Ranking nanobody mutants against a Clostridium molybdenum cofactor synthesis domain-containing protein

Target sequence: MITAGIITVNDKGYKEEDDYRGRIIKRYLENRGYQILKYKILKSNQVDLENEMKYMSDELKVNLILTTGGIACRPTDIVPEATKNVIMKEVSGIAEGIRYYNLQRSKNVMLSRGVSGIRGETLIVNLPENPKYLISSLDFALETIEYGVEMVINKIKDCVI

Starting nanobody (VHH) sequence: QVQLVESGGGVVQPGRSLRLSCAASGFTISNKSMGWYRQAPGKQRELVASIIIIVDLPNYADSVKGRFTISRDNSKNTMYLQMNSLKPEDTAVYYCAKLDWGPSGIIVEYWGQGTQVTVSS

The site on this molybdenum cofactor synthesis domain-containing protein is mostly helical. One stretch of the target supplies Glu17, Asp18, Tyr20, Arg23, Ile24, Arg27 and Tyr28. Another supplies the loop residue Asn130, followed by Pro131, Lys132, Ile135 and Asp139. Numbering is sequential along each chain and follows no antibody scheme.

All structures here are predicted, and every outcome comes from scoring them, not from measurement. Each mutant is compared with the incumbent, the best design so far. The first incumbent is the starting nanobody, which cannot be placed reliably on the target.

Gly102Asn, in CDR3, scores below the incumbent. Neither version has a dependable binding pose, so contacts cannot explain the difference, and Gly102 stays.

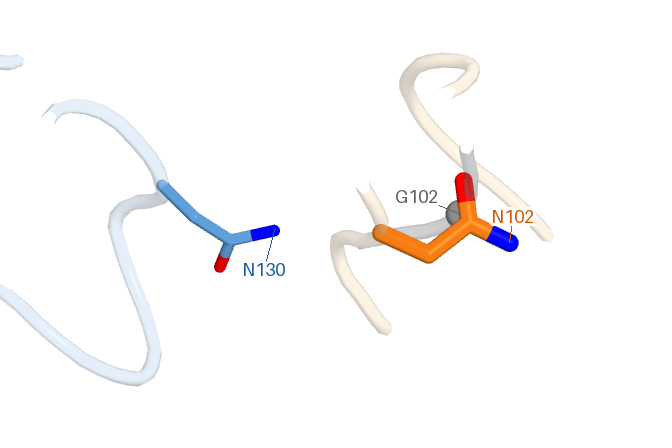
Gly102Asn beside target Asn130, with the old binder laid onto the new pose and the old residue in gray, the new in orange and the target in blue. Throughout, dashed lines are the polar contacts of just the one model drawn; the text goes by what most predictions agree on, which may be fewer bonds.

Ile54Lys, in CDR2, is computed to be strongly favorable. The nanobody now takes up a well-defined pose in which Lys54 forms a salt bridge with target Asp139. Isoleucine offers nothing to a carboxylate, whereas lysine carries a positive charge on a long, flexible arm, which plausibly helps fix the loop in place. This mutant becomes the incumbent.

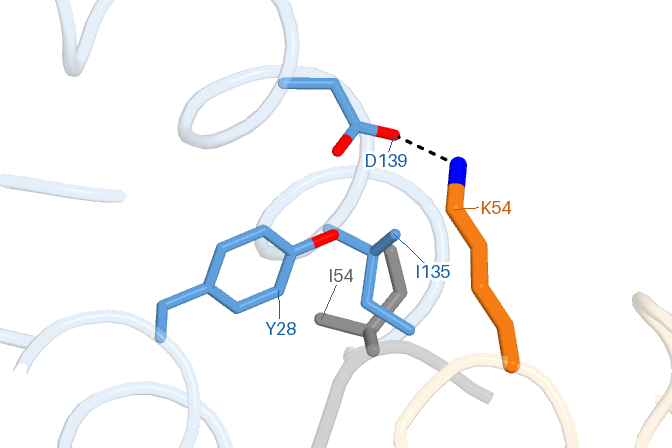
Ile54Lys with target Tyr28, Ile135 and Asp139, the old binder laid onto the new pose.

For Asp56Glu, also in CDR2, the predicted effect is strongly negative. Asp56 makes a backbone hydrogen bond to target Arg27, while the mutant has no reliable placement. Glutamate keeps the charge and adds just one methylene, which suggests that side-chain length or its influence on loop shape matters here. Asp56 is retained.

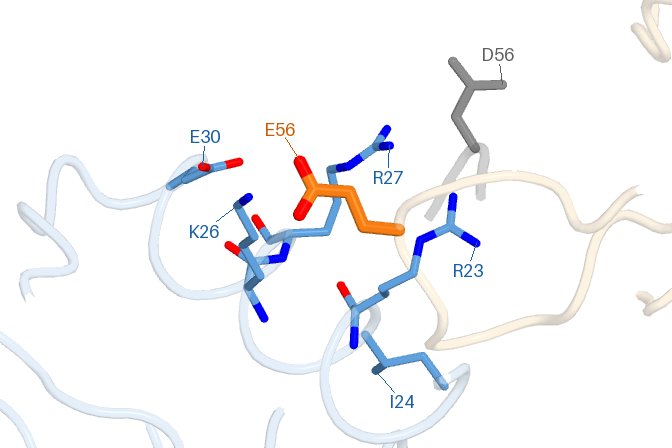
Asp56Glu laid onto the incumbent's pose, near target Arg23, Lys26, Arg27 and Glu30.

The CDR2 double mutant Lys54His + Asn59Ile is far inferior by the score. In the incumbent, Lys54 pairs with target Asp139 and Asn59 rests against target Tyr20; with both replaced, the pose becomes uncertain. Histidine is shorter than lysine and mostly neutral, so it is probably a poorer partner for the acid, but the two mutations cannot be judged separately. Neither is kept.

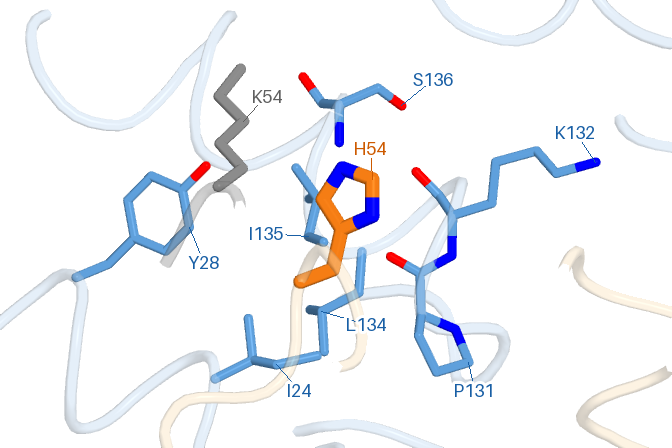
Lys54His laid onto the incumbent's pose, with target residues including Tyr28, Lys132 and Ile135.

Lys54Ala is computed to be unfavorable. The salt bridge to target Asp139 disappears, and the small methyl group finds no consistent partner. This single mutation supports the value of lysine's reach and charge, so Lys54 stays. Alanine still permits a defined pose, however, so the bridge may not explain the whole advantage of lysine over isoleucine.

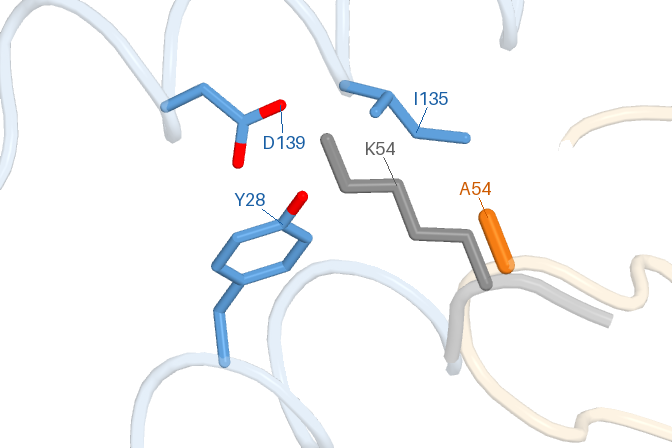
Lys54Ala with target Tyr28, Ile135 and Asp139.

Asp56Phe scores far below the incumbent and is dropped. A backbone hydrogen bond to target Arg27 could in principle survive a side-chain change, yet the complex is no longer predicted with confidence. Taken with the glutamate result, this suggests that the position tolerates a larger side chain poorly, whether charged or aromatic.

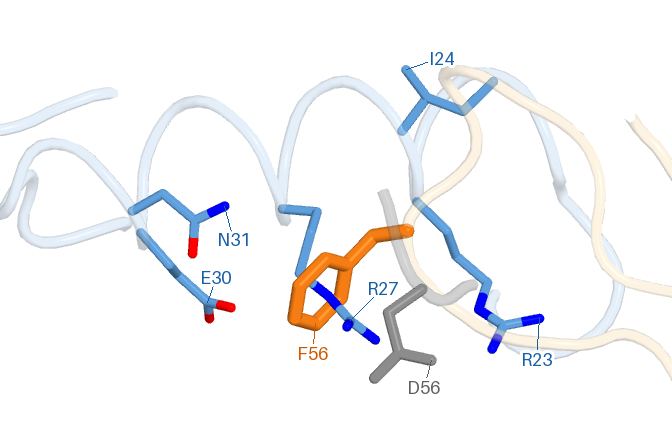
Asp56Phe laid onto the incumbent's pose, near target Arg23, Arg27, Glu30 and Asn31.

Ser50Thr + Asp56Thr, both in CDR2, has a strongly negative predicted effect. The incumbent's Ser50 hydrogen-bonds to target Tyr20 and its Asp56 makes the backbone bond to target Arg27, but the mutant finds no settled orientation. Threonine branches close to the backbone and could disturb either site. Which mutation does the damage is unresolved, and both are discarded.

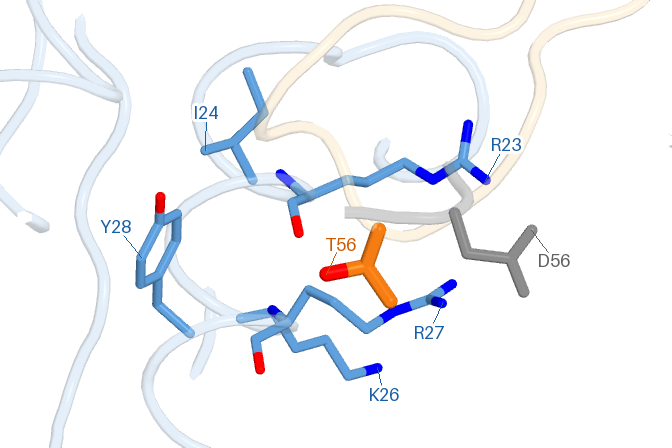
Asp56Thr laid onto the incumbent's pose, near target Arg23, Ile24, Arg27 and Tyr28.

Asp56Tyr + Gly102Tyr is computed to be highly unfavorable. Both original residues make backbone hydrogen bonds, Asp56 to target Arg27 and Gly102 to target Asn130, and the mutant's pose is unreliable. Bulky rings may hinder the close approach that such bonds need. Since phenylalanine at binder position 56 is already enough to unsettle the pose, this says little about position 102. The incumbent stands.

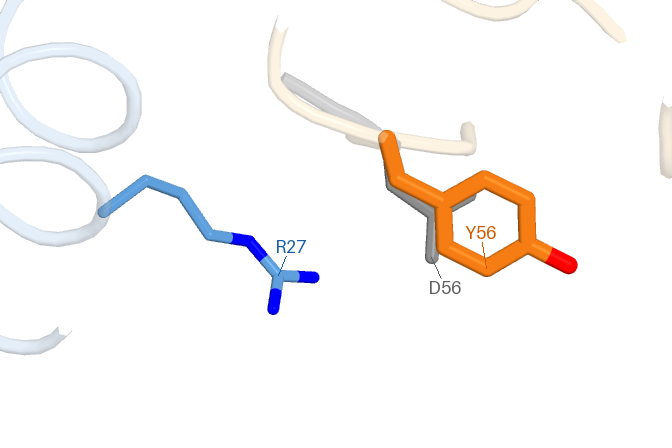
Asp56Tyr beside target Arg27.

Trp101Leu, in CDR3, is inferior by the score. Tryptophan lies against target Tyr20 and Pro131 and makes a backbone hydrogen bond to Asn130, whereas leucine keeps only the Pro131 contact. Hydrophobicity alone appears insufficient: the broad indole spans both stretches of the site, which the smaller leucine does not. Trp101 remains.

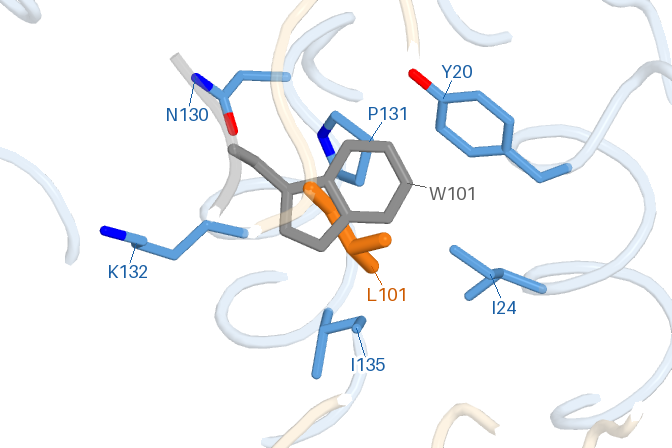
Trp101Leu with target residues including Tyr20, Asn130 and Pro131.

Val55Ile + Asn59Phe, in CDR2, scores above the incumbent. Ile55 preserves valine's backbone hydrogen bond to target Arg27 and its contact with Tyr28, and adds packing against Ile24 and Arg27. Phe59 still meets target Tyr20 and now reaches Arg23 too. Nearby, binder Ile52 gains contact with target Ile135. The larger nonpolar side chains probably cover the helix more fully, since even arginine offers a hydrocarbon stem to lean on. Neither mutation can take the credit alone, and both are carried forward.

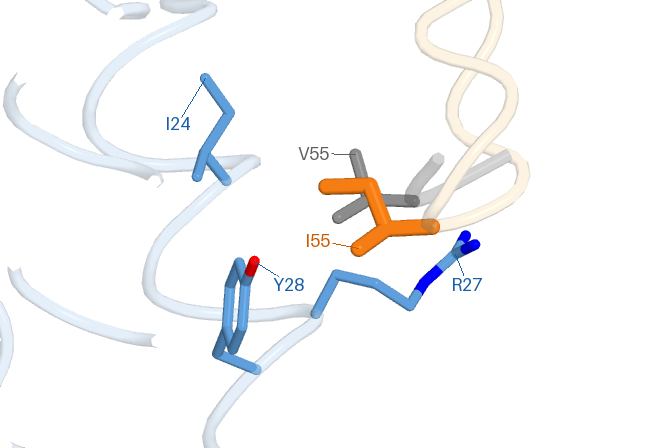
Val55Ile with target Ile24, Arg27 and Tyr28.

Ile52Val, in CDR2, scores about level with the new incumbent. Isoleucine sits against target Ile24 and Ile135, while valine, one carbon smaller, only grazes Ile135. The lost packing apparently contributes little, a reminder that visible contacts differ in worth. With nothing gained, Ile52 stays.

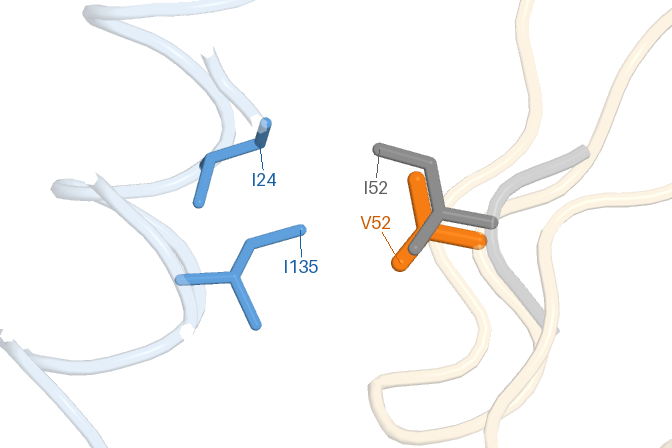
Ile52Val with target Ile24 and Ile135.

The predicted effect of Lys54Ser + Trp101Phe is negative. Serine gives up the salt bridge to target Asp139 and makes no lasting contact. Phenylalanine keeps tryptophan's packing against target Tyr20 and Pro131, and shows a backbone hydrogen bond to Asn130 that Trp101 lacks in the current incumbent. The missing bridge is the likelier cause, in line with Lys54Ala, although Trp101Phe is not tested alone. Neither mutation is adopted.

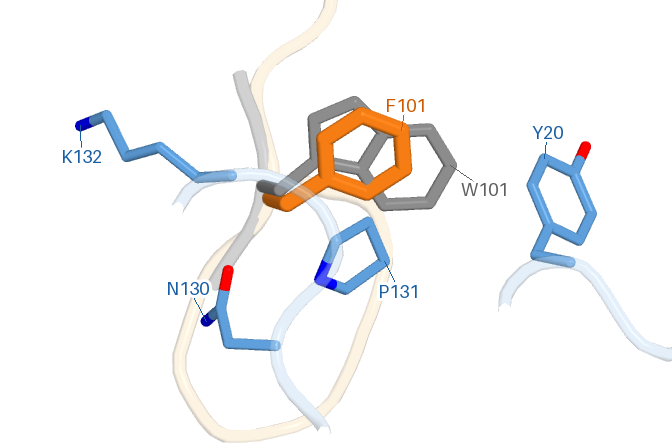
Trp101Phe with target Tyr20, Asn130, Pro131 and Lys132.

Trp101Lys is far inferior by the score. The indole that covers target Tyr20 and Pro131 gives way to a slender, charged chain, and the nanobody can no longer be placed with confidence. Lysine probably suits this nonpolar patch poorly, and nearby target Lys132 may repel it. Tryptophan is kept.

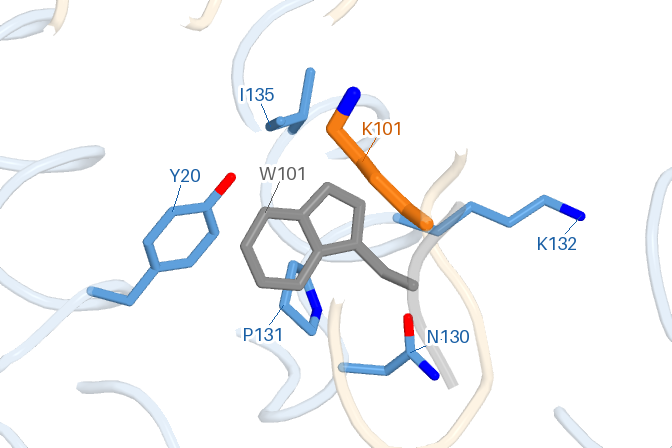
Trp101Lys with target residues including Tyr20, Pro131 and Lys132.

Pro103Ala, in CDR3, is computed to be roughly neutral. Either residue merely brushes target Asn130, so proline's rigid ring seems to matter little at this edge of the interface. The incumbent is unchanged.

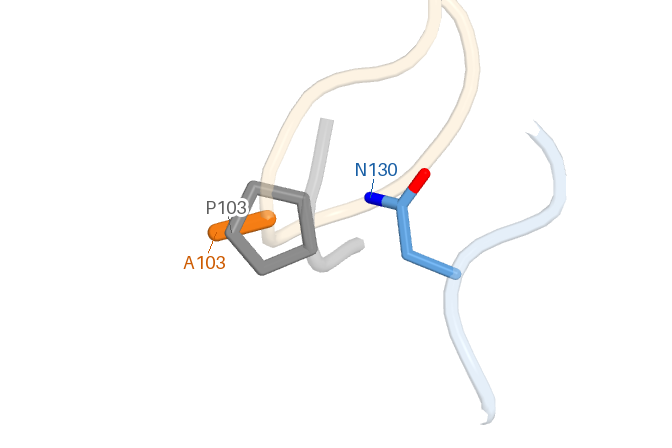
Pro103Ala beside target Asn130.

Ser33Leu, in CDR1, is superior by the score and is carried forward. Neither serine nor leucine makes persistent contact with the target, so the contacts do not explain the gain. Leucine might support the binding loops from within the nanobody, but that is conjecture.

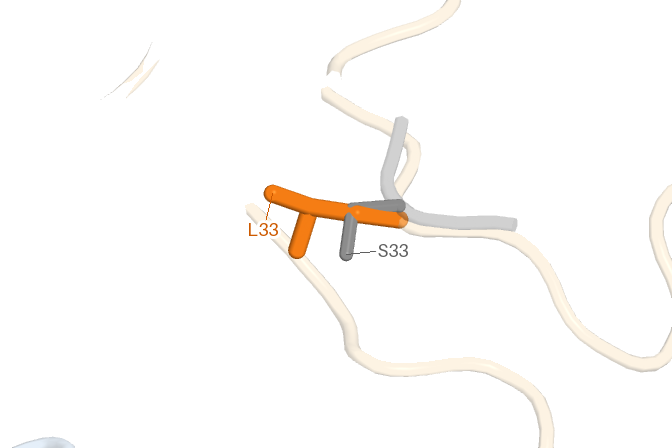
Ser33Leu, with no target residue close enough to be drawn.

The best design overall is Ser33Leu + Ile54Lys + Val55Ile + Asn59Phe. It scores far above the starting nanobody, and its interface is predicted with confidence.

Final sequence: QVQLVESGGGVVQPGRSLRLSCAASGFTISNKLMGWYRQAPGKQRELVASIIIKIDLPFYADSVKGRFTISRDNSKNTMYLQMNSLKPEDTAVYYCAKLDWGPSGIIVEYWGQGTQVTVSS

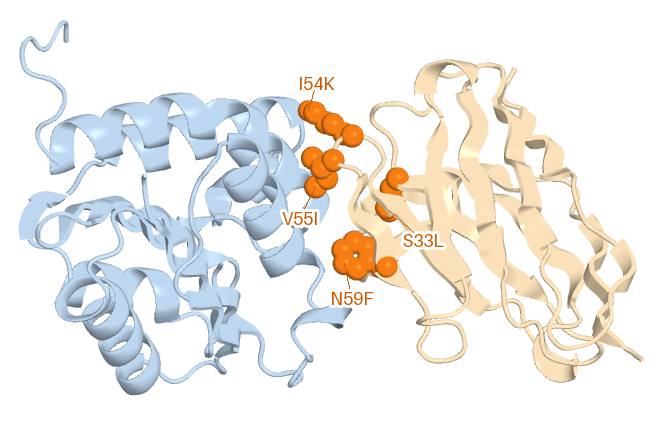
The whole final complex, with the target in pale blue, the binder in pale orange and the side chains that differ from the start as orange spheres.

The predictions favor a binder whose CDR2 carries most of the interface. They prefer a long, positive side chain at position 54, where lysine reaches target Asp139, and the nonpolar pair Ile55 and Phe59 along the target's Tyr20 to Tyr28 stretch, where binder Leu57 also packs. Hydrogen bonds accompany this packing, from binder Ser50 to target Tyr20 and, through the backbone, from binder Asp56 and Pro58 to target Arg27 and Arg23 respectively.

In CDR3, the predictions favor a broad aromatic residue at position 101, where tryptophan covers target Tyr20, Pro131 and Lys132 in the final model. Binder Gly102 hydrogen-bonds to target Asn130, and binder Ile106 adds packing against target Tyr20. Framework Lys65 forms salt bridges with target Glu17 and Asp18, while framework Asp62 puts a like charge near the same acids; neither position is tested. Leucine is preferred to serine at binder position 33, and valine at 52 or alanine at 103 makes little difference.

By these predictions, the changes to avoid in the binder are removing the positive charge at 54, putting leucine or lysine at 101, and replacing the short Asp56, even with glutamate. On weaker evidence, Gly102 is also best left alone.